# Mutating an antibody Fv against a high-potential iron-sulfur protein

## The starting design and its pose

The starting design was an antibody Fv modelled on a high-potential iron-sulfur protein from Betaproteobacteria. Every structure and binding outcome here came from computation, not from experiment.

Starting design: VH: QVQLVQSGAEVKKPGASVKVSCKASGYTFTDFAISWVRQAPGQGIEWMGWINPGSGDTNYAQKVQGRVTMTTDRSTSTAYMDLRSLRSDDTAVYYCARASLFHLLGRLINSQFGVWGQGTTVTVSS VL: DVVMTQSPLSLPVTLGQPASISCRSSQSISEILAAVSLNWFQQRPGQSPRRLIYKASPDNSGVPDRFSGSGSGTDFTLKISRVEAEDVGFYYCMQSLESPITFGGGTKVEIK

Target sequence: MTSRREFIQIVPLAGAALFTGRSAMAAPVDEKDPQAVALGYVADAAKADKAKYKQFVAGSHCGNCALFQGKPTDATGNCPLFAGKQVNNKGWCSAWAKKA

Backbone model:
């Protein structure tokens, strides 16, 4: 797990339990989680609330986000805003920024 | 590929001005901000300001406020940093860096600085 | 201004061994905000700074996966799991949450 621990990017959320087993690292972000709600996360960018999030950019999704930690073709990947969980490549949140 | 290419070295006298250019290529210029920093000989890195080519917004460090103007030319994908009333302690290598724009919890954050220009040495001496 | 204090100022390292650089901010930066606003840079002699991408970072521009960043609140750490000769140079932390954007004073890494 060298990539995970050295690679738990910025910081897991306070109080979040880090499961060292592989299945906990693969758990998807639930759209109903308080942090997902706070960031407007949706598993499908087509469902993003464009009225609320005027910064939405056409074609934006986690897979082309500066924070996405998977290969562009991976179906899911880590995101530092959702430590210990997987965001959907086709998903979106209000913190999206174009991949650098 | 993404590149930032800066103008060449400058030698100036105190009281003069310098204008450093930073030409961007390989990406949509208005999708990212440009941040300017400098590094005096043997010293650390000091941030000077940023400009958002998409909005025209700027933010300058207080230390250089009033002496610096940052602009862009969208038609050439070039950012400029104009520093006036030069002093010997403005001697430094000046860098441009591309910043990603994040909207996070009601904040707009210019961050990451994933692409840097090669640097422009500015020497201010009498 | 948010002051970023790095330690150590000089870090002699042994090839193949781990190394660690500390950065402390004068204001607390929440975990979510730090994910975006706290970054590390390497500057090799005679070169421009480059952003370090630890394995959990979204930018995979060829930075080795032996670099990792961690930290919370006011304390942040850059780790090199196995130091290589190419790691010689200066390392800087940066916060970009509050204006002005500020850098740590730097840490010189050298092979002993």
């Amino acid at each position: 797990m060298t990539s995970r621990r050295e690679f738990i990017q910025i910081v897991p959320l306070a109080g979040a339990a880090l499961f060292t087993g592989r299945s906990a690292m693969a758990a998807p972000v639930d759209e109903k989680d308080p942090q997902a709600v706070a960031l407007g996360y949706v598993a499908d960018a087509a469902k993003a609330d464009k009225a609320k999030y005027k910064q939405f950019v056409a074609g934006s999704h986690c897979g082309n986000c500066a924070l996405f930690q998977g290969k562009p073709t991976d179906a899911t990947g880590n995101c530092p805003l959702f430590a210990g969980k997987q965001v959907n490549n086709k998903g979106w949140c209000s913190a999206w920024a174009k991949k650098a | 590929q993404v590149q930032l290419v800066q103008s060449g070295a400058e030698v100036k006298k105190p009281g003069a001005s310098v204008k450093v250019s930073c030409k961007a290529s390989g990406y949509t210029f208005t999708d990212f901000a440009i941040s300017w920093v400098r590094q005096a000989p043997g010293q650390g890195i000091e941030w000077m300001g940023w400009i958002n080519p998409g909005s025209g917004d700027t933010n300058y460090a207080q230390k250089v406020q009033g002496r610096v103007t940052m602009t862009t030319d969208r038609s050439t994908s070039t950012a400029y940093m104009d520093l006036r009333s030069l002093r010997s302690d403005d001697t430094a290598v000046y860098y441009c860096a591309r910043a990603s724009l994040f909207h996070l919890l009601g904040r707009l954050i210019n961050s990451q600085f994933g692409v840097w220009g090669q640097g422009t040495t500015v020497t201010v001496s009498s | 201004d948010v002051v970023m204090t790095q330690s150590p100022l000089s870090l002699p390292v042994t090839l193949g061994q781990p190394a660690s650089i500390s950065c402390r901010s004068s204001q607390s930066i929440s975990e979510i905000l730090a994910a975006v606003s706290l970054n590390w840079f390497q500057q090799r002699p005679g070169q421009s700074p480059r952003r370090l991408i630890y394995k959990a970072s979204p930018d995979n521009s060829g930075v080795p996966d032996r670099f990792s960043g961690s930290g919370s609140g006011t304390d942040f750490t850059l780790k090199i799991s196995r130091v290589e000769a190419e790691d010689v140079g200066f390392y800087y932390c940066m916060q970009s949450l509050e204006s002005p954007i500020t850098f740590g004073g730097g840490t010189k890494v050298e092979i002993k």

Binder residues are marked VH or VL and numbered sequentially along each chain, not by an antibody numbering scheme.

CDR-H3 lay against the target's loops, with VH F102 on target A66, L67 and A97, VH H103 on Q55, and VH L104 on L81. At the target's C-terminus, VH R98 met A100, while VH D31 and F32 of CDR-H1 both touched K98, the aspartate through a salt bridge. From CDR-L1, VL I32 reached target Q35, VL A35 rested on P80, and VL V36 on L67. The framework residue VL Y54 touched target Q9.

Each step mutated the best design so far and was judged against it.

## Step 1: VH L101F + VL S57D

With VH L101F in CDR-H3 and VL S57D in CDR-L2, predicted binding was greatly reduced. VH L101 had only grazed target W96 and A97. In a shifted pose, the phenylalanine lay against target A100 and shared a backbone-to-backbone hydrogen bond with it. VL S57 had brushed target Q69, whereas the aspartate found no lasting partner. The larger ring or the added charge may have disturbed the fit, but their effects could not be separated. Both were dropped.

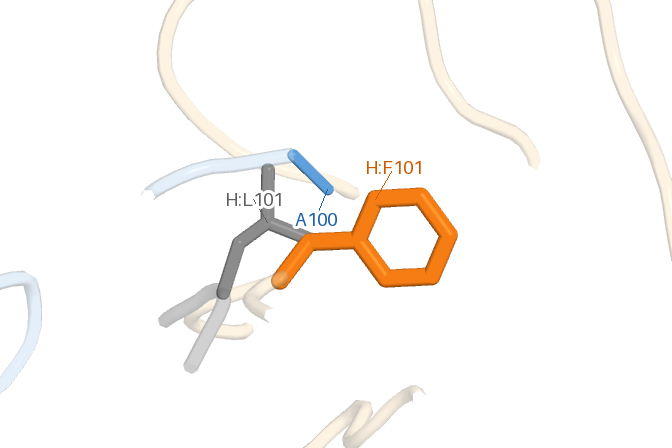
VH L101F near target A100, with the old binder laid onto the new pose, the old side chain gray, the new one orange and the target blue. Here and below, any dashes link polar atoms that lie close in one sampled model; some don't hold up in repeat predictions, and the text doesn't count them.

## Step 2: VH L104H + VH L105R

The CDR-H3 double mutant VH L104H + VH L105R was predicted to bind far worse. VH L104 had rested on target L81, and VH L105 had lightly touched target L39. The mutant could not be placed reliably, so its contacts were unknown. Polar and charged side chains were plausibly poor partners for those target leucines, and the starting design was retained.

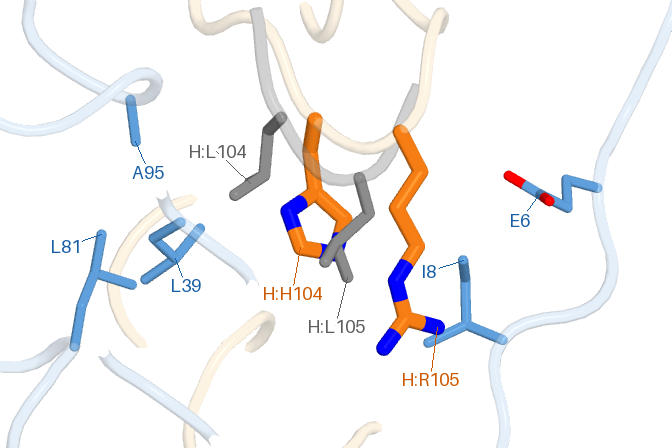
VH L104H + VH L105R with target E6, I8, L39, L81 and A95.

## Step 3: VH D31I

The predicted effect of VH D31I, in CDR-H1, was strongly negative. The aspartate had paired with the positive charge of target K98, and with isoleucine no dependable pose emerged. Isoleucine can lie along a lysine's carbon chain but cannot balance its charge, so loss of the salt bridge was the likely cause. VH D31 stayed.

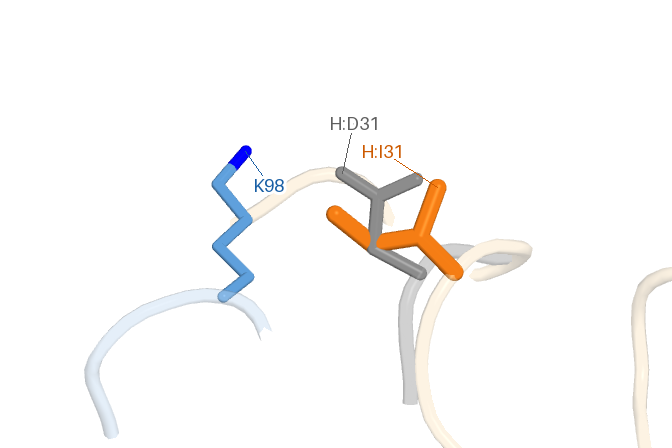
VH D31I beside target K98, with the variant laid onto the earlier design's pose.

## Step 4: VH R98W

VH R98W, at the base of CDR-H3, was expected to give a weaker binder. Tryptophan touched target A100 as arginine had, but the pose moved. The contacts did not explain the loss, although a broad, rigid ring may have been hard to accommodate at the foot of the loop. The mutation was discarded.

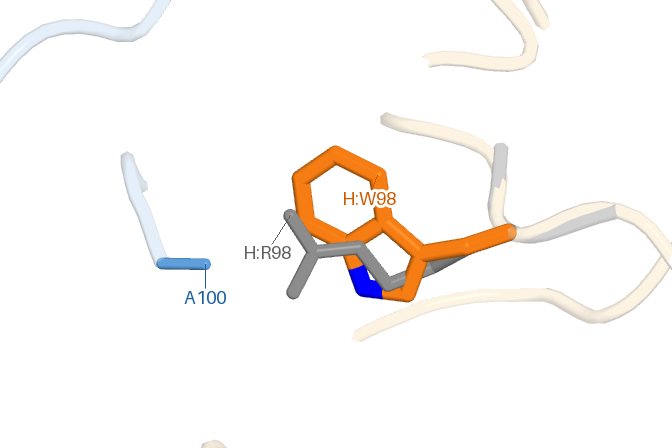
VH R98W beside target A100, with the old binder laid onto the new pose.

## Step 5: VH R98L + VL A34F

Predicted binding was essentially unchanged by VH R98L in CDR-H3 together with VL A34F in CDR-L1. The pose shifted, and the leucine kept only a marginal contact with target A100. VL position 34 did not engage the target steadily as either residue. Unless the two mutations offset each other, the arginine's charge was dispensable, which pointed to shape as the trouble with tryptophan. Neither was carried forward.

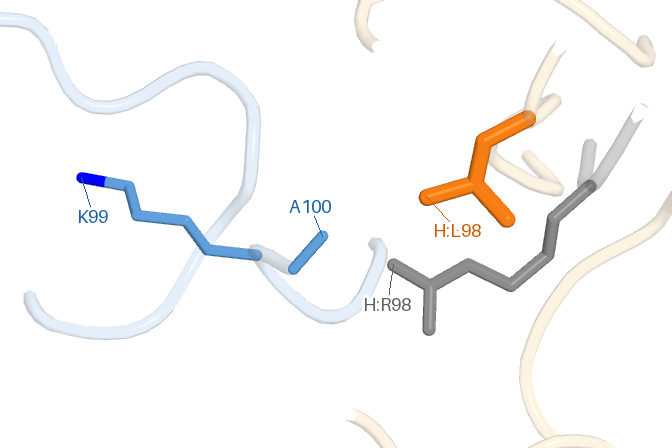
VH R98L with target K99 and A100.

## Step 6: VH F29L + VL E31D

VH F29L in CDR-H1 and VL E31D in CDR-L1 together improved predicted binding. VH position 29 had no stable target contact before or after. VL E31 had none either, but the shorter aspartate lay against target R5 in a shifted pose. An acidic group suits an arginine's surroundings, though no salt bridge was seen. The smaller VH residue might also have changed how CDR-H1 sat, so neither mutation could take the credit alone. This became the best design so far.

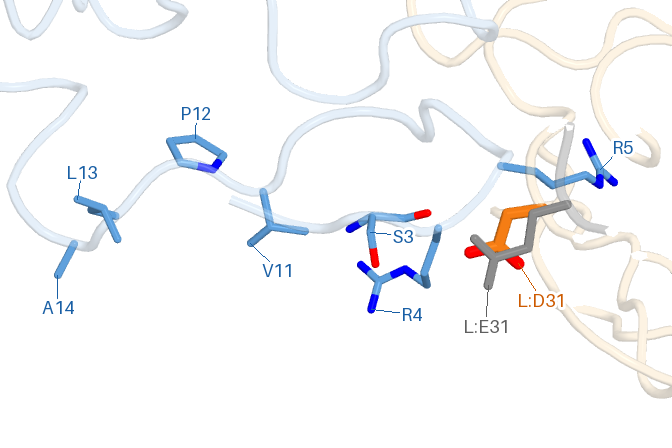
VL E31D with target residues including S3, R4, R5 and V11.

## Step 7: VH F102R + VH H103Y

Introducing VH F102R + VH H103Y into CDR-H3 sharply reduced predicted binding. VH F102 had covered the nonpolar patch of target A66, L67 and A97, while VH H103 had met target Q55. The variant had no trustworthy pose. Putting a charge on that patch was probably costly, but the larger ring at VH position 103 could also have contributed. The pair was set aside.

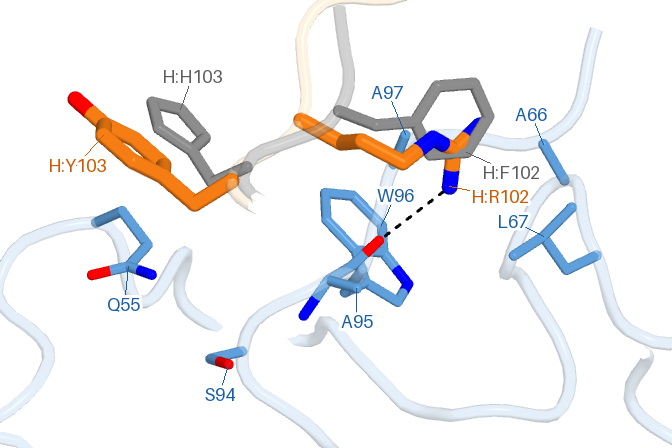
VH F102R + VH H103Y with target residues including Q55, A66, L67 and A97.

## Step 8: VL L33F

The CDR-L1 mutant VL L33F was predicted to bind better. Neither leucine nor phenylalanine made a persistent contact with the target, so direct packing did not account for the gain. The pose did shift, and the ring may have acted within the binder by repositioning the loop. The mutation joined VH F29L + VL E31D in the best design so far.

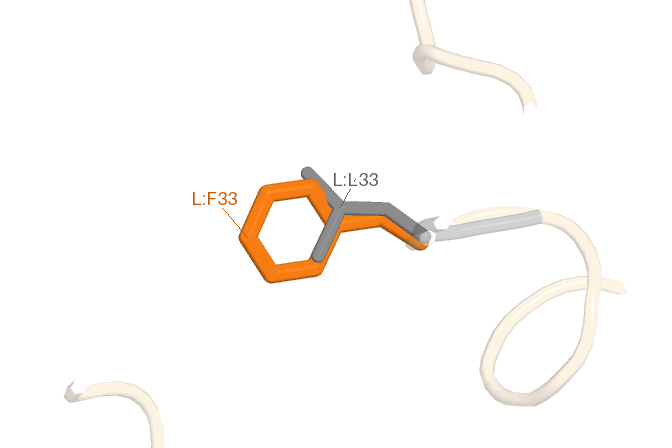
VL L33F, with no target residue close enough to be drawn.

## Step 9: VH S100I

VH S100I, in CDR-H3, had a negative predicted effect. The serine had sat just within reach of target A66, A97 and K98. Isoleucine skimmed only A66, and the binder adopted a different pose. A branched side chain may have been too large for the space near the VH F102 patch. The serine was kept.

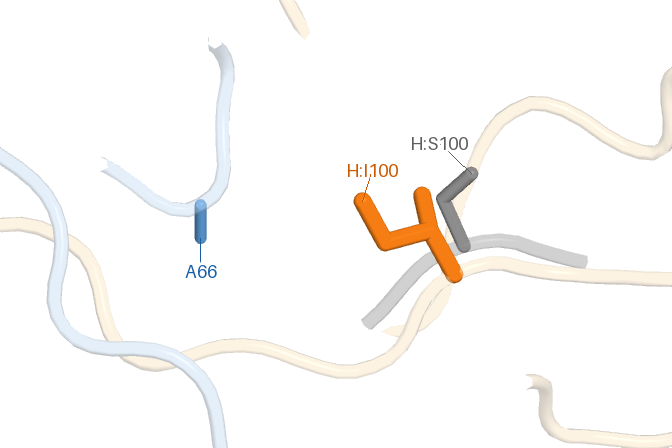
VH S100I near target A66, with the old binder laid onto the new pose.

## Step 10: VH H103T + VL D59I

A much weaker binder was expected from VH H103T in CDR-H3 combined with VL D59I in CDR-L2. In the best design so far, VH H103 touched target Q55, and VL D59 lay against target P72 and K99, forming a salt bridge with the lysine. The mutant's position on the target was too uncertain to read. Threonine has less reach than histidine and isoleucine cannot pair with a charge, so either could have been responsible. Both were rejected.

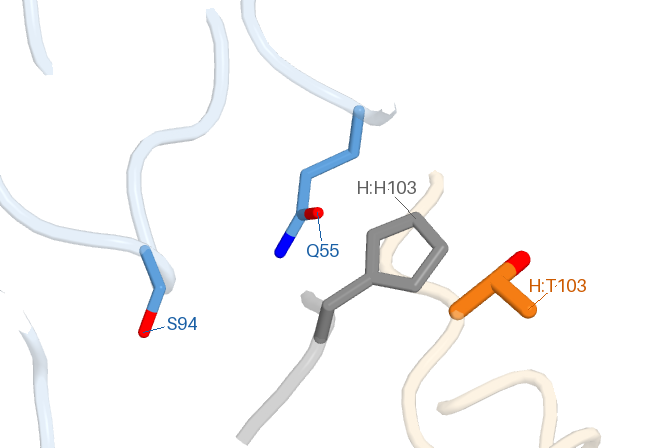
VH H103T with target Q55 and S94, the variant laid onto the earlier design's pose.

## Step 11: VH L105Y + VL D59Q

Predicted binding was reduced with VH L105Y in CDR-H3 and VL D59Q in CDR-L2. By this stage VH L105 sat against the helical target residues A38 and L39. Tyrosine kept L39 and hydrogen-bonded to target Q35, but lost A38. The VL glutamine touched target K71 in place of P72 and K99, giving up the salt bridge. The new contacts apparently did not repay the old ones, and the pair was not kept.

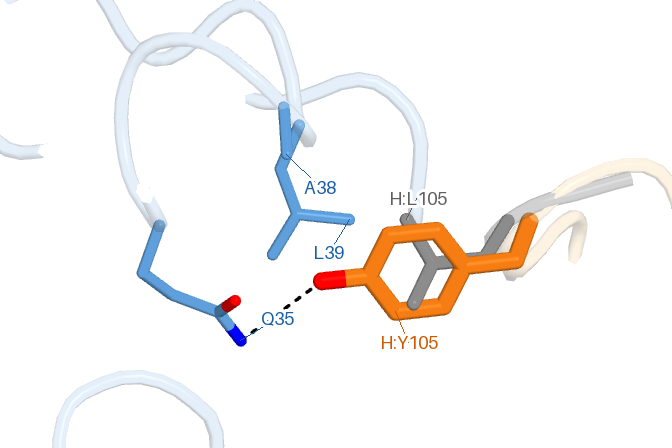
VH L105Y with target Q35, A38 and L39.

## Step 12: VL I32L + VL S57H

The predicted effect of VL I32L in CDR-L1 plus VL S57H in CDR-L2 was about neutral. As the pose shifted, VL position 32 exchanged target Q35 for L81, a reasonable nonpolar partner for leucine. The histidine reached target Q69, where the serine had held no steady contact. These plausible contacts brought no net gain, and the best design so far stood.

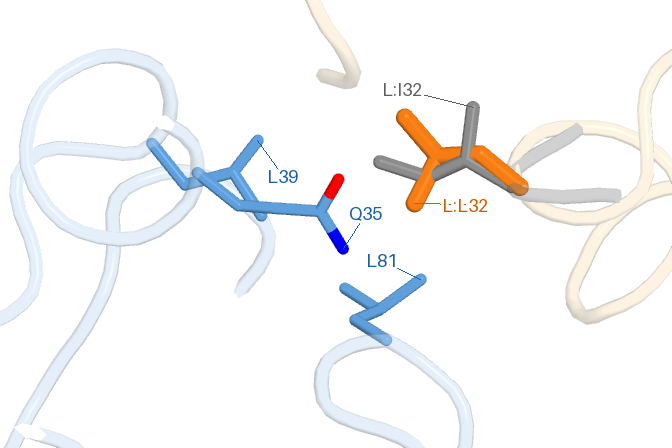
VL I32L with target Q35, L39 and L81.

## Step 13: VH L105Y

With VH L105Y alone, the design was predicted to bind worse. The tyrosine again hydrogen-bonded to target Q35, and this time retained both A38 and L39. However, the pose moved and neighbouring VH L104 came off target L81. The larger ring seemed to gain its hydrogen bond at the expense of the surrounding CDR-H3 fit. This mutation could therefore have explained step 11 without any cost from VL D59Q. The leucine remained.

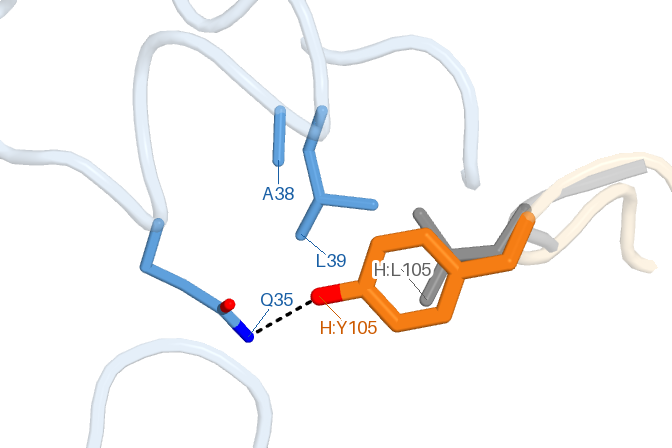
VH L105Y beside target Q35, A38 and L39.

## Step 14: VL I32L

On its own, VL I32L left predicted binding about the same. The pose shifted and this CDR-L1 side chain again moved from target Q35 to L81, so the switch did not depend on VL S57H. Moving the side chain's branch point appeared to trade one contact for another of similar worth. The mutation was not adopted at this step.

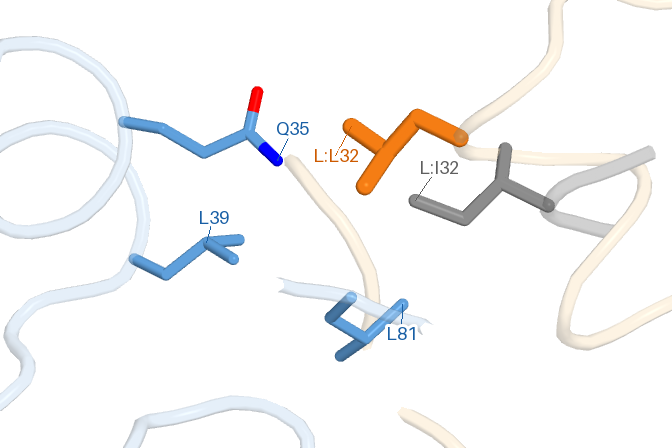
VL I32L beside target Q35, L39 and L81.

## Step 15: VH G114H + VL I32L

VH G114H in CDR-H3, paired with VL I32L in CDR-L1, was expected to give a stronger binder. The glycine had made no lasting target contact, whereas histidine reached the C-terminal target A100. VL L32 once more took target L81 in place of Q35. Because VL I32L alone had been neutral on the same background, the gain pointed to the histidine, perhaps through added packing at the target's end. Whether it needed the leucine was not tested. Both mutations were kept.

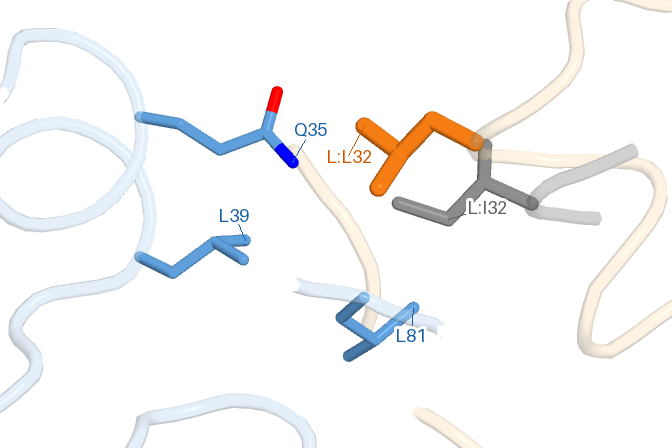
VL I32L shown with target Q35, L39 and L81.

## The final design

The overall best was the design from step 15, carrying VH F29L + VH G114H + VL E31D + VL I32L + VL L33F. It was predicted to bind far better than the starting design, and its interface was modelled with confidence.

Final design: VH: QVQLVQSGAEVKKPGASVKVSCKASGYTLTDFAISWVRQAPGQGIEWMGWINPGSGDTNYAQKVQGRVTMTTDRSTSTAYMDLRSLRSDDTAVYYCARASLFHLLGRLINSQFHVWGQGTTVTVSS VL: DVVMTQSPLSLPVTLGQPASISCRSSQSISDLFAAVSLNWFQQRPGQSPRRLIYKASPDNSGVPDRFSGSGSGTDFTLKISRVEAEDVGFYYCMQSLESPITFGGGTKVEIK

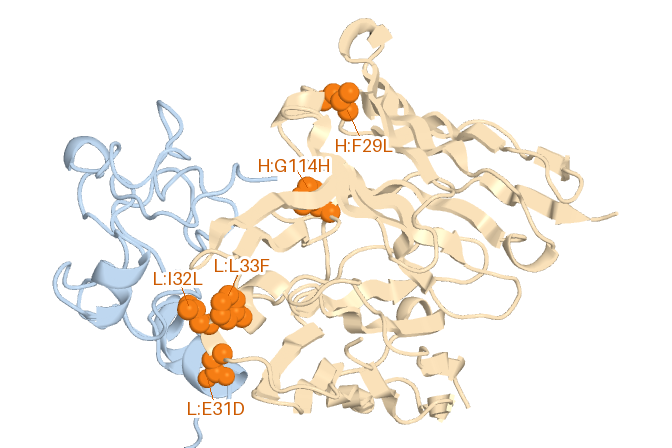
The whole final complex, with the target pale blue, the binder pale orange and the side chains that differ from the start as orange spheres.

## What this target wants from a binder

The predictions favored a nonpolar core on the target's loops. In the final model, aromatic VH F102 covered target A66, L67 and A97, supported by VL V36 on L67, VL A35 on P80 and VL L32 on L81. Beside this core, VH H103 met target Q55 and VL P58 met Q69. Against helical target A38 and L39, leucine was preferred to tyrosine at VH position 105.

At the target's C-terminus, the predictions favored an acidic VH D31 paired with K98, an aromatic VH F32 along K98, K99 and A100, and a histidine at VH position 114 against A100. Phenylalanine at VL position 33 was favored without a steady target contact, and VH L29 and VL D31 were favored as a pair.

The predictions argued against removing the charge at VH D31, and against the bulkier VH R98W, S100I and L105Y. Double mutants that put polar or charged residues in place of VH F102, or of VH L104 and L105, fared especially poorly, as did both pairs that replaced VH H103. New hydrogen bonds were an unreliable guide, since those at VH positions 101 and 105 all appeared in variants with reduced predicted binding.